Designing a minibinder for a Pedobacter frigoris RNA-binding protein

The target, an RNA-binding protein from Pedobacter frigoris, has this sequence: MVKLHVVGFPSHFGEIELLELFSLYVIVDDLYFVTDRNTGLKLGYAFVGLKDEIAADRAIANINGSMIGRNKLKVSLAITRSSK

The starting binder has this one: SLEEALARIRRFARRFGKEELFREIMRAFERYGGDAERAFEEILRRSKNRKVRLLFNVLYLYKKKKFSEKLFERLIKKILSR

Predicted structure:
């Protein structure tokens, strides 16, 4: 599984909106929105899990830099490293 | 379960006049004789209907236990009502 970091979507975006966008190009294997631990509010970024790097490259090529109204989407490989 | 999830999709599809979307999903499952993974991959690859692709991906994530039953039902209802 390859994880993508997704930011820049409108604040009203939920699972349907991101899935609708990504499912045009790839099968989504995992999806979650990052939330504030204290308030539970969405922080404006999400992680999208895809099968492999071929799917990730396709998603980035088709979606990164896309405009939704005034919002510019940024889709990139997630760098997840636990230092502690 | 998958059978319960499909029954819920059928129910909402009937309610909102979208039975053709449900039939496309069922044809994929019938074609692959209960191999849900192959059916999911096939419909997500072949269907030109973005609502079918979306419904299948929601069902796929639910089957992979990435979505709760509550979230699954909410999303299916919302997709089919639009």
């Amino acid at each position: 599984m390859v994880k993508l970091h997704v930011v820049g979507f409108p604040s009203h975006f939920g699972e349907i909106e991101l899935l609708e966008l990504f499912s045009l190009y790839v099968i989504v294997d995992d999806l979650y929105f990052v939330t504030d631990r204290n308030t539970g509010l969405k922080l404006g970024y999400a992680f999208v899990g895809l099968k492999d790097e071929i799917a990730a490259d396709r998603a980035i090529a088709n979606i990164n830099g896309s405009m939704i109204g005034r919002n510019k989407l940024k889709v990139s490989l997630a760098i997840t490293r636990s230092s502690k | 379960s998958l059978e319960e999830a499909l029954a819920r999709i059928r129910r909402f599809a009937r309610r909102f006049g979208k039975e053709e979307l449900f039939r496309e999903i069922m044809r994929a499952f019938e074609r692959y004789g209960g191999d849900a993974e192959r059916a999911f991959e096939e419909i997500l690859r072949r269907s030109k209907n973005r609502k079918v692709r979306l419904l299948f991906n929601v069902l796929y994530l639910y089957k992979k236990k990435k979505f709760s039953e509550k979230l699954f039902e909410r999303l299916i209802k919302k997709i089919l009502s639009r």

Every structure and outcome here is a model's prediction, and none has been checked by experiment.

1. What does L54Y do in the binder's fourth helix, where Leu54 rests against the target's Ile16, Leu19 and Glu20? Predicted binding is weaker. The tyrosine hydrogen-bonds to the Ile16 backbone, but the binder's Leu75 loses touch with target Glu15, and its Ile79 with Ile16. The larger ring probably nudges the neighboring helix away.

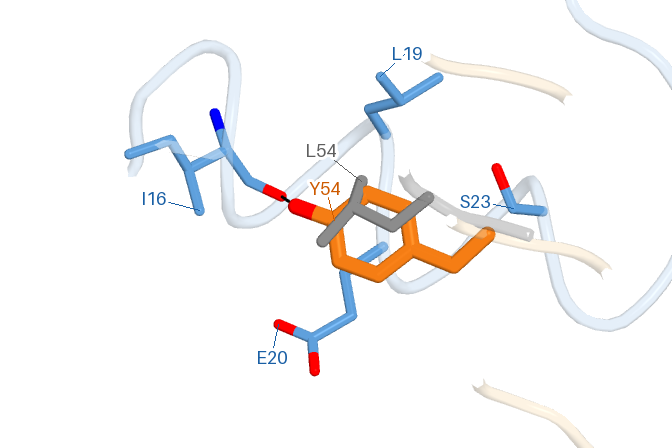
L54Y beside target Ile16, Leu19, Glu20 and Ser23, with the old side chain gray, the new one orange and target residues blue. Dashes in these pictures mark polar contacts in a single prediction; a bond that most other predictions lack is treated as absent in the text.

2. How does the starting design respond to R10E+R50P? Binder Arg10 has no lasting target contact, while Arg50 forms a salt bridge with target Glu20 and leans on Leu24. Predicted binding is essentially unchanged. Proline keeps the Leu24 contact without the bridge, so that charge pair seems dispensable here. Neither change is kept.

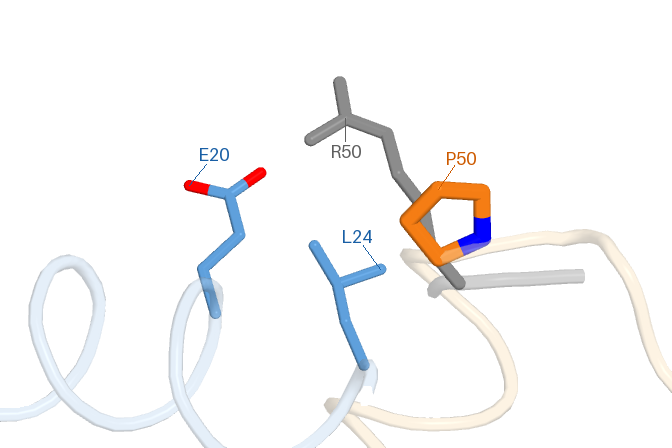
R50P with target Glu20 and Leu24.

3. What comes of L61Y+L75M, when binder Leu61 lies against target Leu19, Val28 and Asp29, and Leu75 against Glu15 and Ile16? A large predicted loss follows. Tyr61 trades Val28 for Asp30, Met75 trades Glu15 for Glu20, and the binder's Leu54 comes off Leu19. The new shapes may unsettle the hydrophobic packing, though their effects cannot be separated.

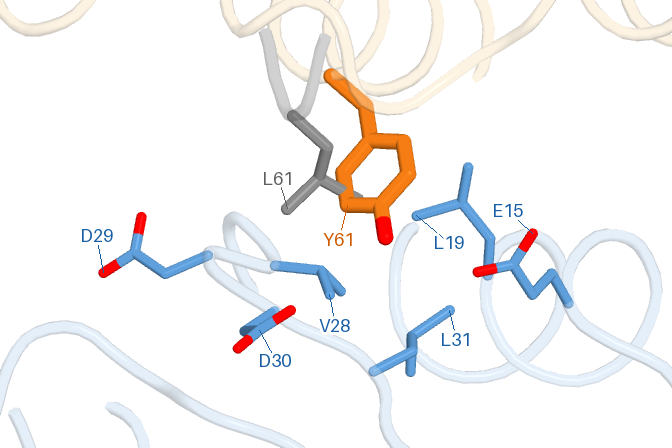
L61Y among target Leu19, Val28, Asp29, Asp30 and Leu31.

4. Where does L44I+K66Y lead? Binder Leu44 touches target Ile27, and Lys66, in a loop, makes a salt bridge with Asp30. This mutant is predicted to bind much more weakly. Ile44 still meets Ile27, but Tyr66 lies against Asp30 with no charge to offer, and the adjacent binder Phe67 leaves target Leu19. The missing bridge is a plausible cause.

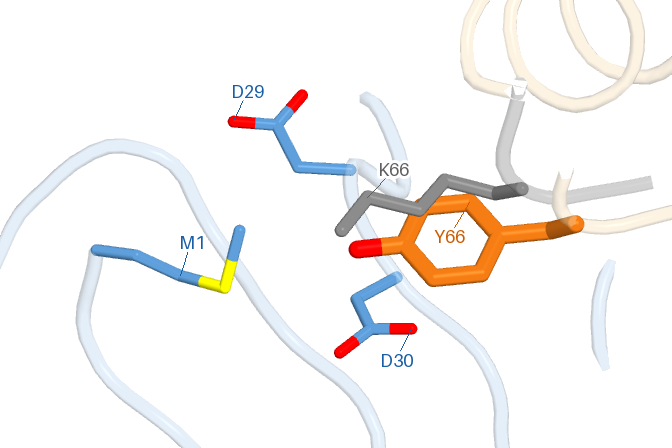
K66Y near target Met1, Asp29 and Asp30.

5. Does it matter which isomer faces the target's Ile16, as I79L asks of binder Ile79 in the last helix? It does, and the result is a predicted loss. Leu79 still reaches Ile16, but binder Lys78 no longer does, and a new salt bridge from binder Arg82 to target Glu20 fails to compensate. Branching close to the backbone may fit this spot better.

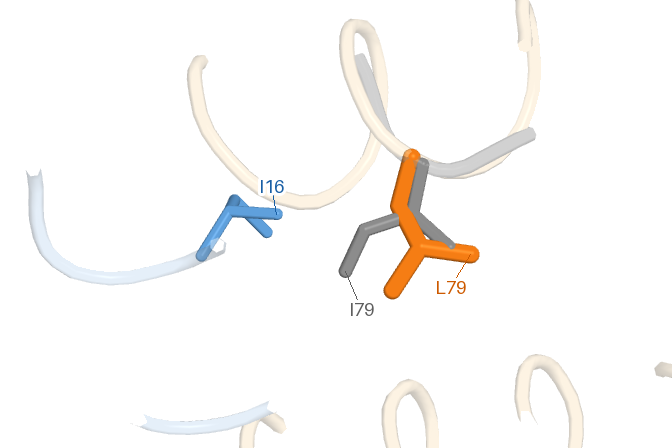
I79L facing target Ile16.

6. What about R53K+Y60R, given that binder Arg53 hydrogen-bonds to the backbone of target Leu24 and Tyr60 lies over Ile27 and Asp29? Binding is predicted to weaken. Lys53 settles against target Ser23, and Arg60 forms a salt bridge with Asp29 while binder Lys64 loses its own. The arginine may simply displace an existing partner, adding little.

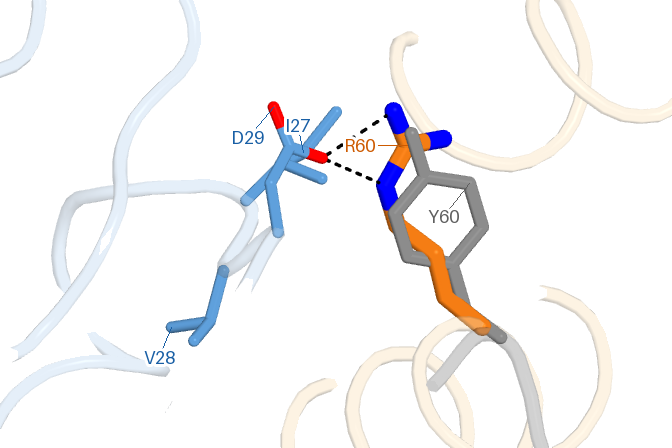
Y60R with target Ile27, Val28 and Asp29.

7. How does L61K+L71I fare? Binder Leu61 covers target Leu19, Val28 and Asp29, whereas Leu71 only grazes Glu15. Predicted binding falls sharply. The model cannot place the binder with confidence, so there are no new contacts to read. A charge pressed against Leu19 and Val28 is the likelier culprit, since burying lysine is costly.

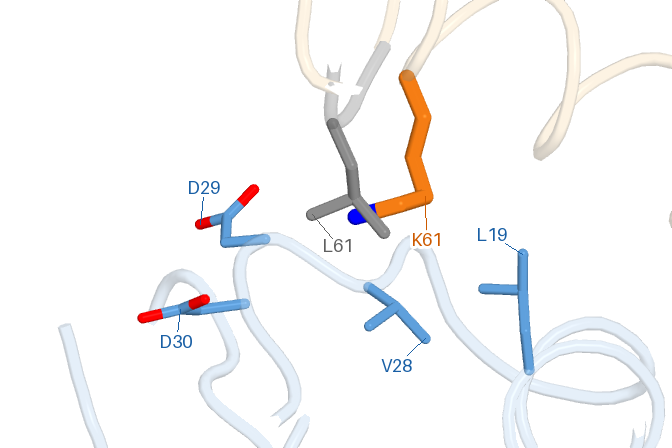
L61K with target Leu19, Val28, Asp29 and Asp30.

8. What happens with L44I+L71K, which alters the binder leucines that touch target Ile27 and skim Glu15? There is no clear predicted change, and the starting sequence remains the working design. Ile44 holds on to Ile27, and Lys71 gains a salt bridge with Glu15, perhaps too exposed to count for much. Since L44I is tolerated here, suspicion for mutant 4 falls on K66Y.

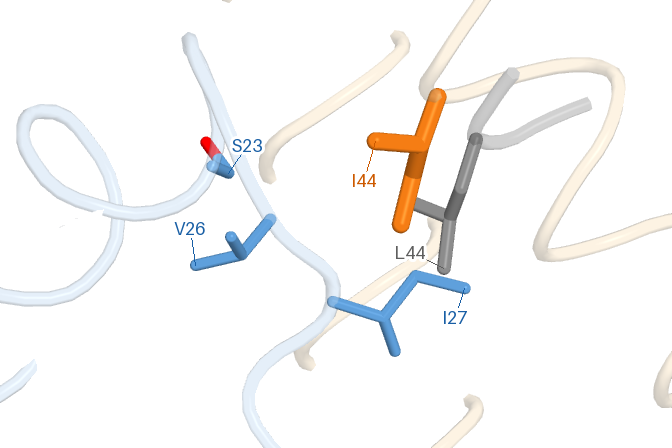
L44I beside target Ser23, Val26 and Ile27.

9. Is arginine interchangeable with lysine in R45K+K66R? Binder Arg45 makes no consistent target contact, and Lys66 pairs with target Asp30. Predicted binding holds level, and the changes are not adopted. Arg66 preserves the salt bridge and adds a hydrogen bond to the Asp29 backbone. Set beside the tyrosine result, this suggests that positive charge is what matters at 66.

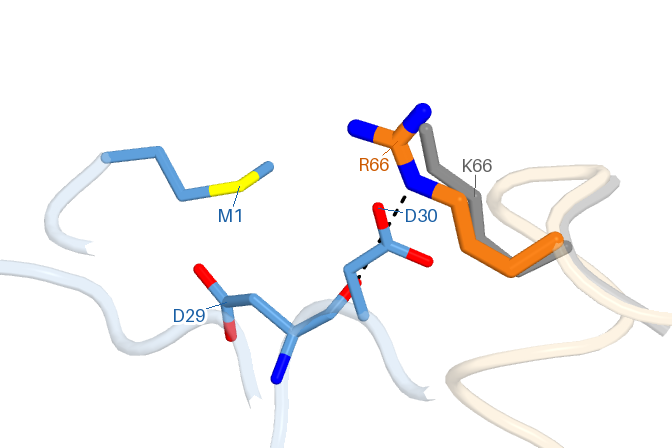
K66R near target Met1, Asp29 and Asp30.

10. What does L61F do alone, putting a hydrophobic ring where binder Leu61 meets target Leu19, Val28 and Asp29? It brings a large predicted loss. No reliable binding arrangement emerges. Because this is a single change, position 61 is responsible, and the site appears to need leucine's size and shape as well as its greasiness.

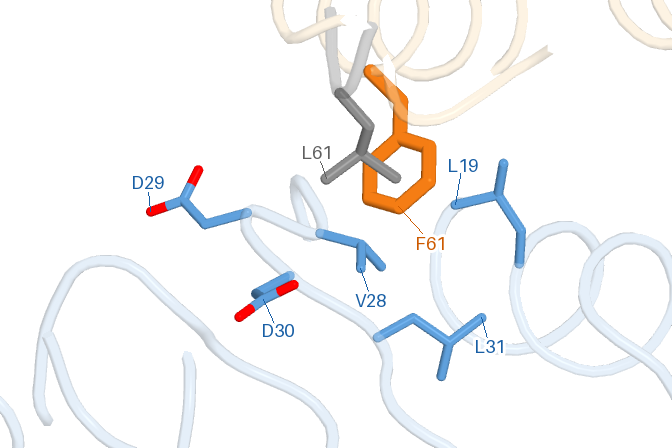
L61F among target Leu19, Val28, Asp29, Asp30 and Leu31.

11. What follows from R53K+K78E, with binder Arg53 bonded to the target's Leu24 backbone and Lys78 resting on Ile16? Predicted binding is stronger, and this mutant becomes the working design. Lys53 and binder Asn57 now both touch target Ser23, while Glu78 stays on Ile16. These small shifts do not readily explain the gain, and neither change can claim it alone. R53K also appeared in mutant 6, so the accompanying change evidently matters.

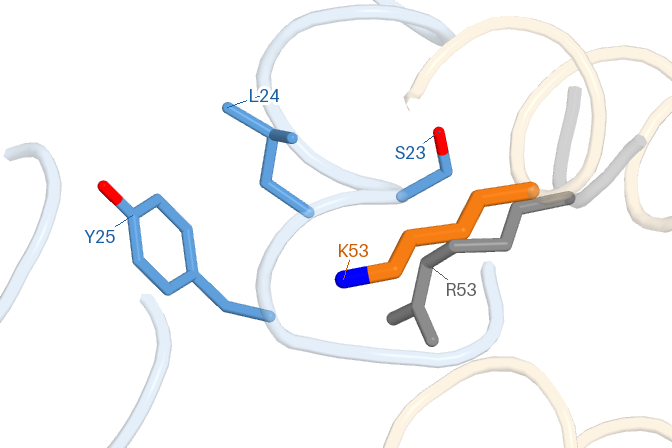
R53K beside target Ser23, Leu24 and Tyr25.

12. What is the effect of Y60N, where the binder's Tyr60 lies on target Ile27 and Asp29 and now also hydrogen-bonds to Asp29? The answer is a predicted gain, and Asn60 joins the working design. It hydrogen-bonds to Asp29 and the Val28 backbone, while binder Asn57 adds bonds to Ser23 and the Val26 backbone. The binder's Arg50 loses its bridge to Glu20 in this model. A short amide probably suits the target's exposed backbone better than the longer tyrosine or arginine.

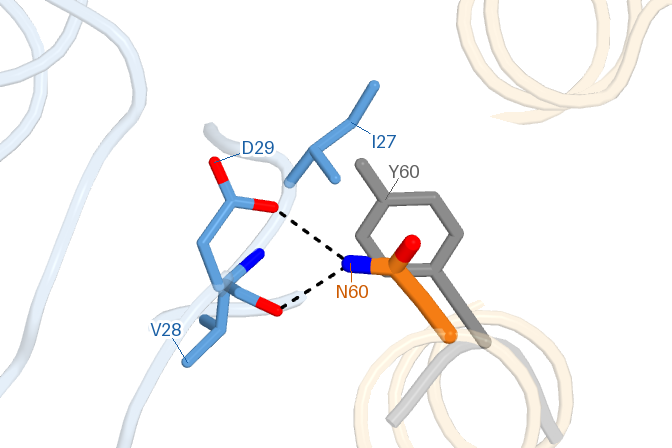
Y60N with target Ile27, Val28 and Asp29.

13. How much does E41L+L55A matter, when binder Glu41 now just brushes target Ile27 and Leu55 has no regular target contact? Predicted binding strengthens, and both changes enter the working design. Leu41 scarcely reaches target Arg58, and Ala55 makes no lasting contact. Elsewhere, binder Phe40 gains Ser23 and Val26, and Leu54 meets Ile16, though some other contacts lapse. The benefit is probably indirect, perhaps through how the helices settle together, and cannot be assigned to either change.

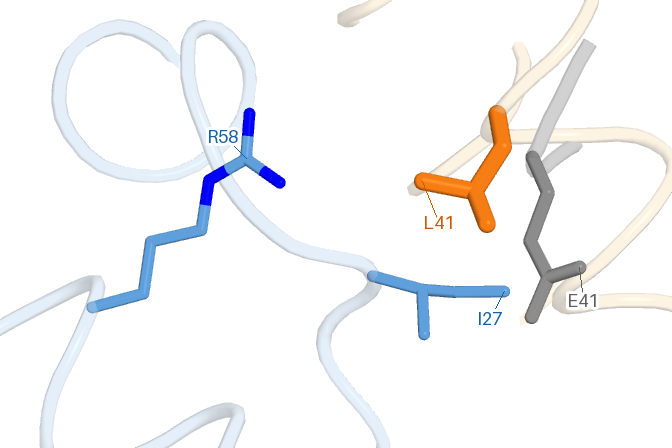
E41L with target Ile27 and Arg58.

14. What does R50V+F56I do to this working design, in which binder Arg50 again pairs with target Glu20 and Phe56 touches Ile27? The predicted loss is large. Val50 meets Leu24, Ile56 makes no stable target contact, and binder Phe40 slips off Ser23 and Val26. Mutant 2 gave up the Glu20 bridge without evident cost, so losing the ring at 56 seems the likelier cause, although the background differs.

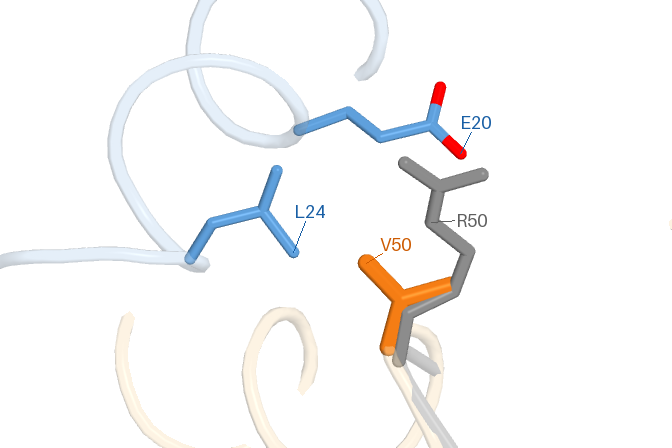
R50V with target Glu20 and Leu24.

15. How do two neighbors respond to N60K+L61N? Binder Asn60 touches target Ile27 and bonds to Val28 and Asp29, while Leu61 spans Leu19, Val28, Asp29 and Asp30. Predicted binding is far weaker. The model finds no dependable placement for the binder. Removing both the amide at 60 and the hydrophobic cover at 61 presumably leaves this stretch with little grip.

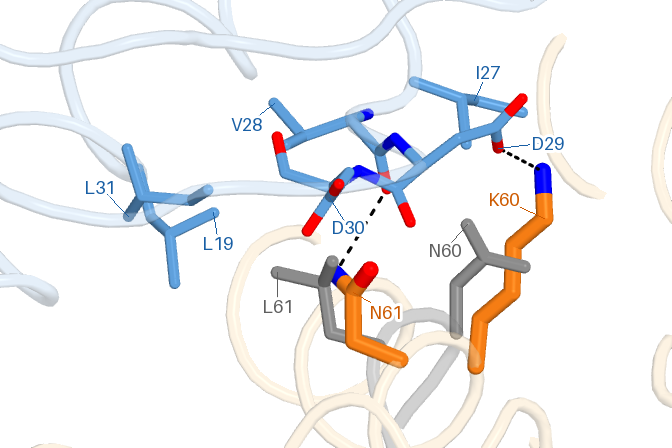
N60K and L61N with target Leu19, Ile27, Val28, Asp29 and Asp30.

16. What if leucine and lysine swap places, as in K53L+L61K? Binder Lys53 lies against target Ser23, and Leu61 against Leu19 and Val28 through Asp30. A steep predicted loss results. Leu53 moves to Leu24, Lys61 manages only a hydrogen bond to the Asp29 backbone, and binder Asn57 stops packing against Val28. As in mutant 7, lysine seems a poor match for this hydrophobic patch, though K53L may contribute.

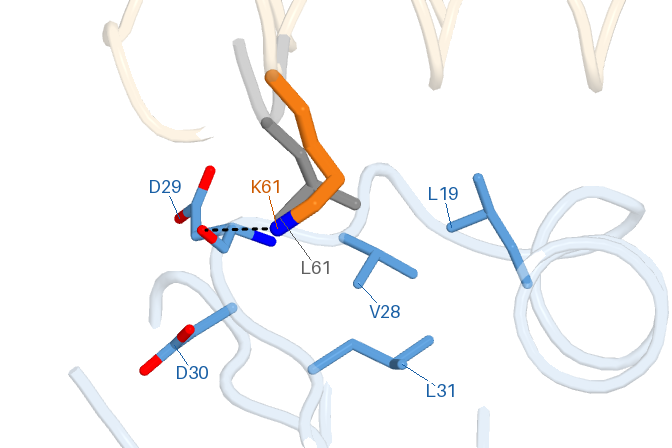
L61K among target Leu19, Val28, Asp29, Asp30 and Leu31.

17. What does the last helix make of L75V+I79M, with binder Leu75 on target Glu15 and Ile16, and Ile79 also on Ile16? Binding is predicted to be much weaker. Both replacements hardly reach those partners, and binder Phe67 loses Glu15. Valine is probably too short and methionine the wrong shape to enclose Ile16, though their shares are unknown.

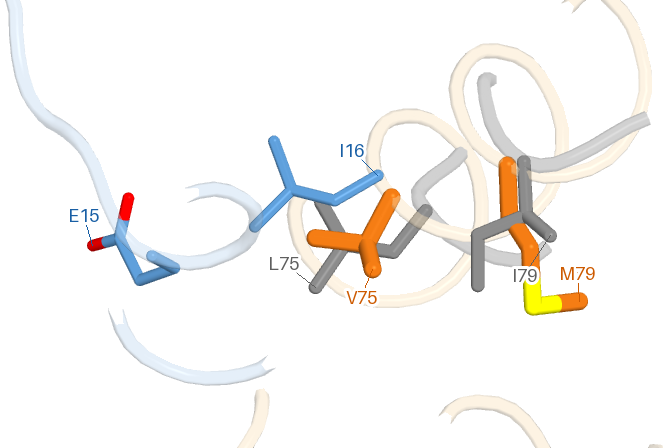
L75V and I79M with target Glu15 and Ile16.

18. What comes of F40H+N57A? Binder Phe40 covers target Ser23, Val26 and Ile27, while Asn57 hydrogen-bonds to Ser23 and the backbones of Val26 and Val28. This mutant shows a large predicted loss. His40 keeps only Ile27, Ala57 makes none of the hydrogen bonds, and binder Asn60 loses its bond to Asp29. Packing and polar contacts around this target loop seem to support each other, but either change could dominate.

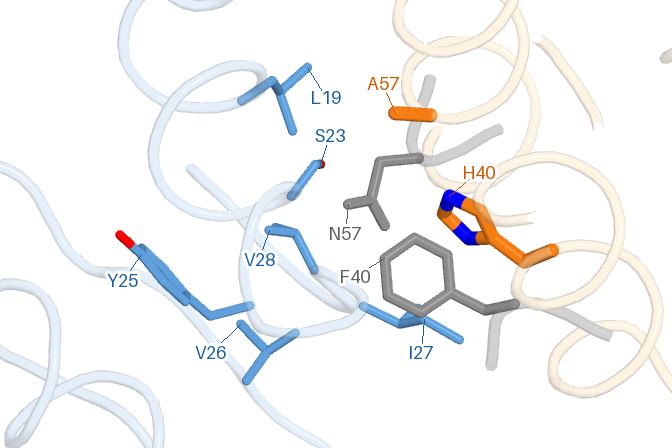
F40H and N57A with target Ser23, Val26, Ile27 and Val28.

19. How does the working design take L61F+L75V, where binder Leu61 contacts target Leu19 and Val28 through Asp30, and Leu75 contacts Glu15 and Ile16? Predicted binding drops a long way. Phe61 reaches to Leu31, Val75 loses Glu15, and binder Leu54, Ile79 and Arg82 all come off Ile16. The ring may shift the binder out of register, in keeping with mutant 10, and the shorter valine may add to the damage.

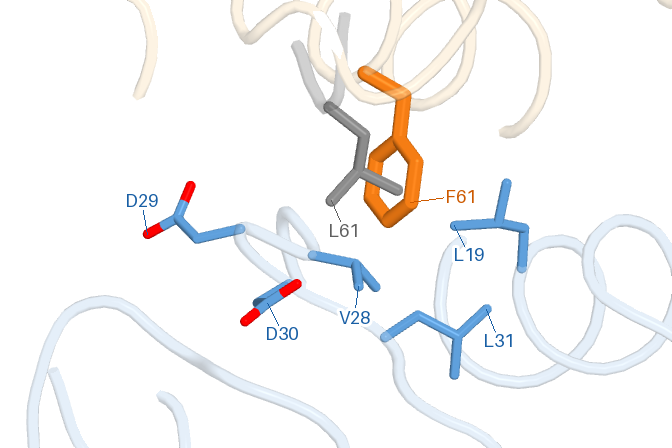
L61F among target Leu19, Val28, Asp29, Asp30 and Leu31.

The best design overall is mutant 13, which carries E41L+R53K+L55A+Y60N+K78E. Its predicted binding is far stronger than that of the starting design, and its interface is modelled with confidence.

Its sequence is: SLEEALARIRRFARRFGKEELFREIMRAFERYGGDAERAFLEILRRSKNRKVKLAFNVLNLYKKKKFSEKLFERLIKEILSR

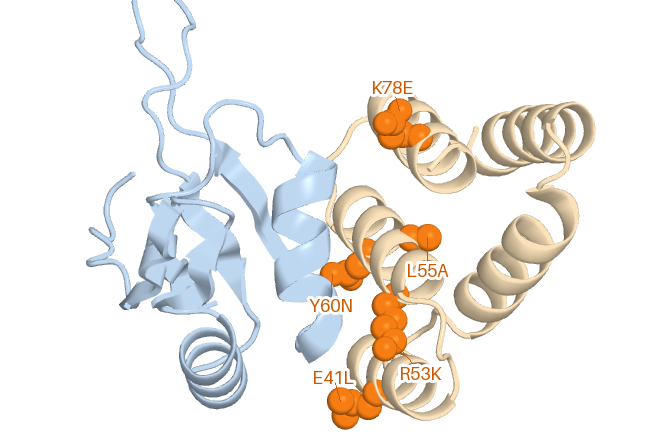
The final complex, with the target pale blue, the binder pale orange and side chains that differ from the start as orange spheres.

What, then, does this target want from a binder? The predictions favor closely fitted aliphatic side chains on its hydrophobic residues: binder Leu61 against Leu19 and Val28, Leu54 against Ile16 and Leu19, and Leu75 and Ile79 around Ile16. Along the target's stretch from Ser23 to Asp29, they favor short amides at binder positions 57 and 60 to bond with backbone and side chains, flanked by phenylalanines at 40 and 56 on Ile27. A positive residue at 66, lysine or arginine, suits target Asp30. The evidence for 40, 56, 57, 66 and 75 comes from paired changes and is less direct.

The predictions argue against aromatic, charged or polar replacements at 61, tyrosine at 54, long basic side chains at 60, and shortening or reshaping the residues around Ile16. Additional salt bridges bring no evident predicted gain, so the hydrophobic fit and the backbone hydrogen bonds are the features to protect first.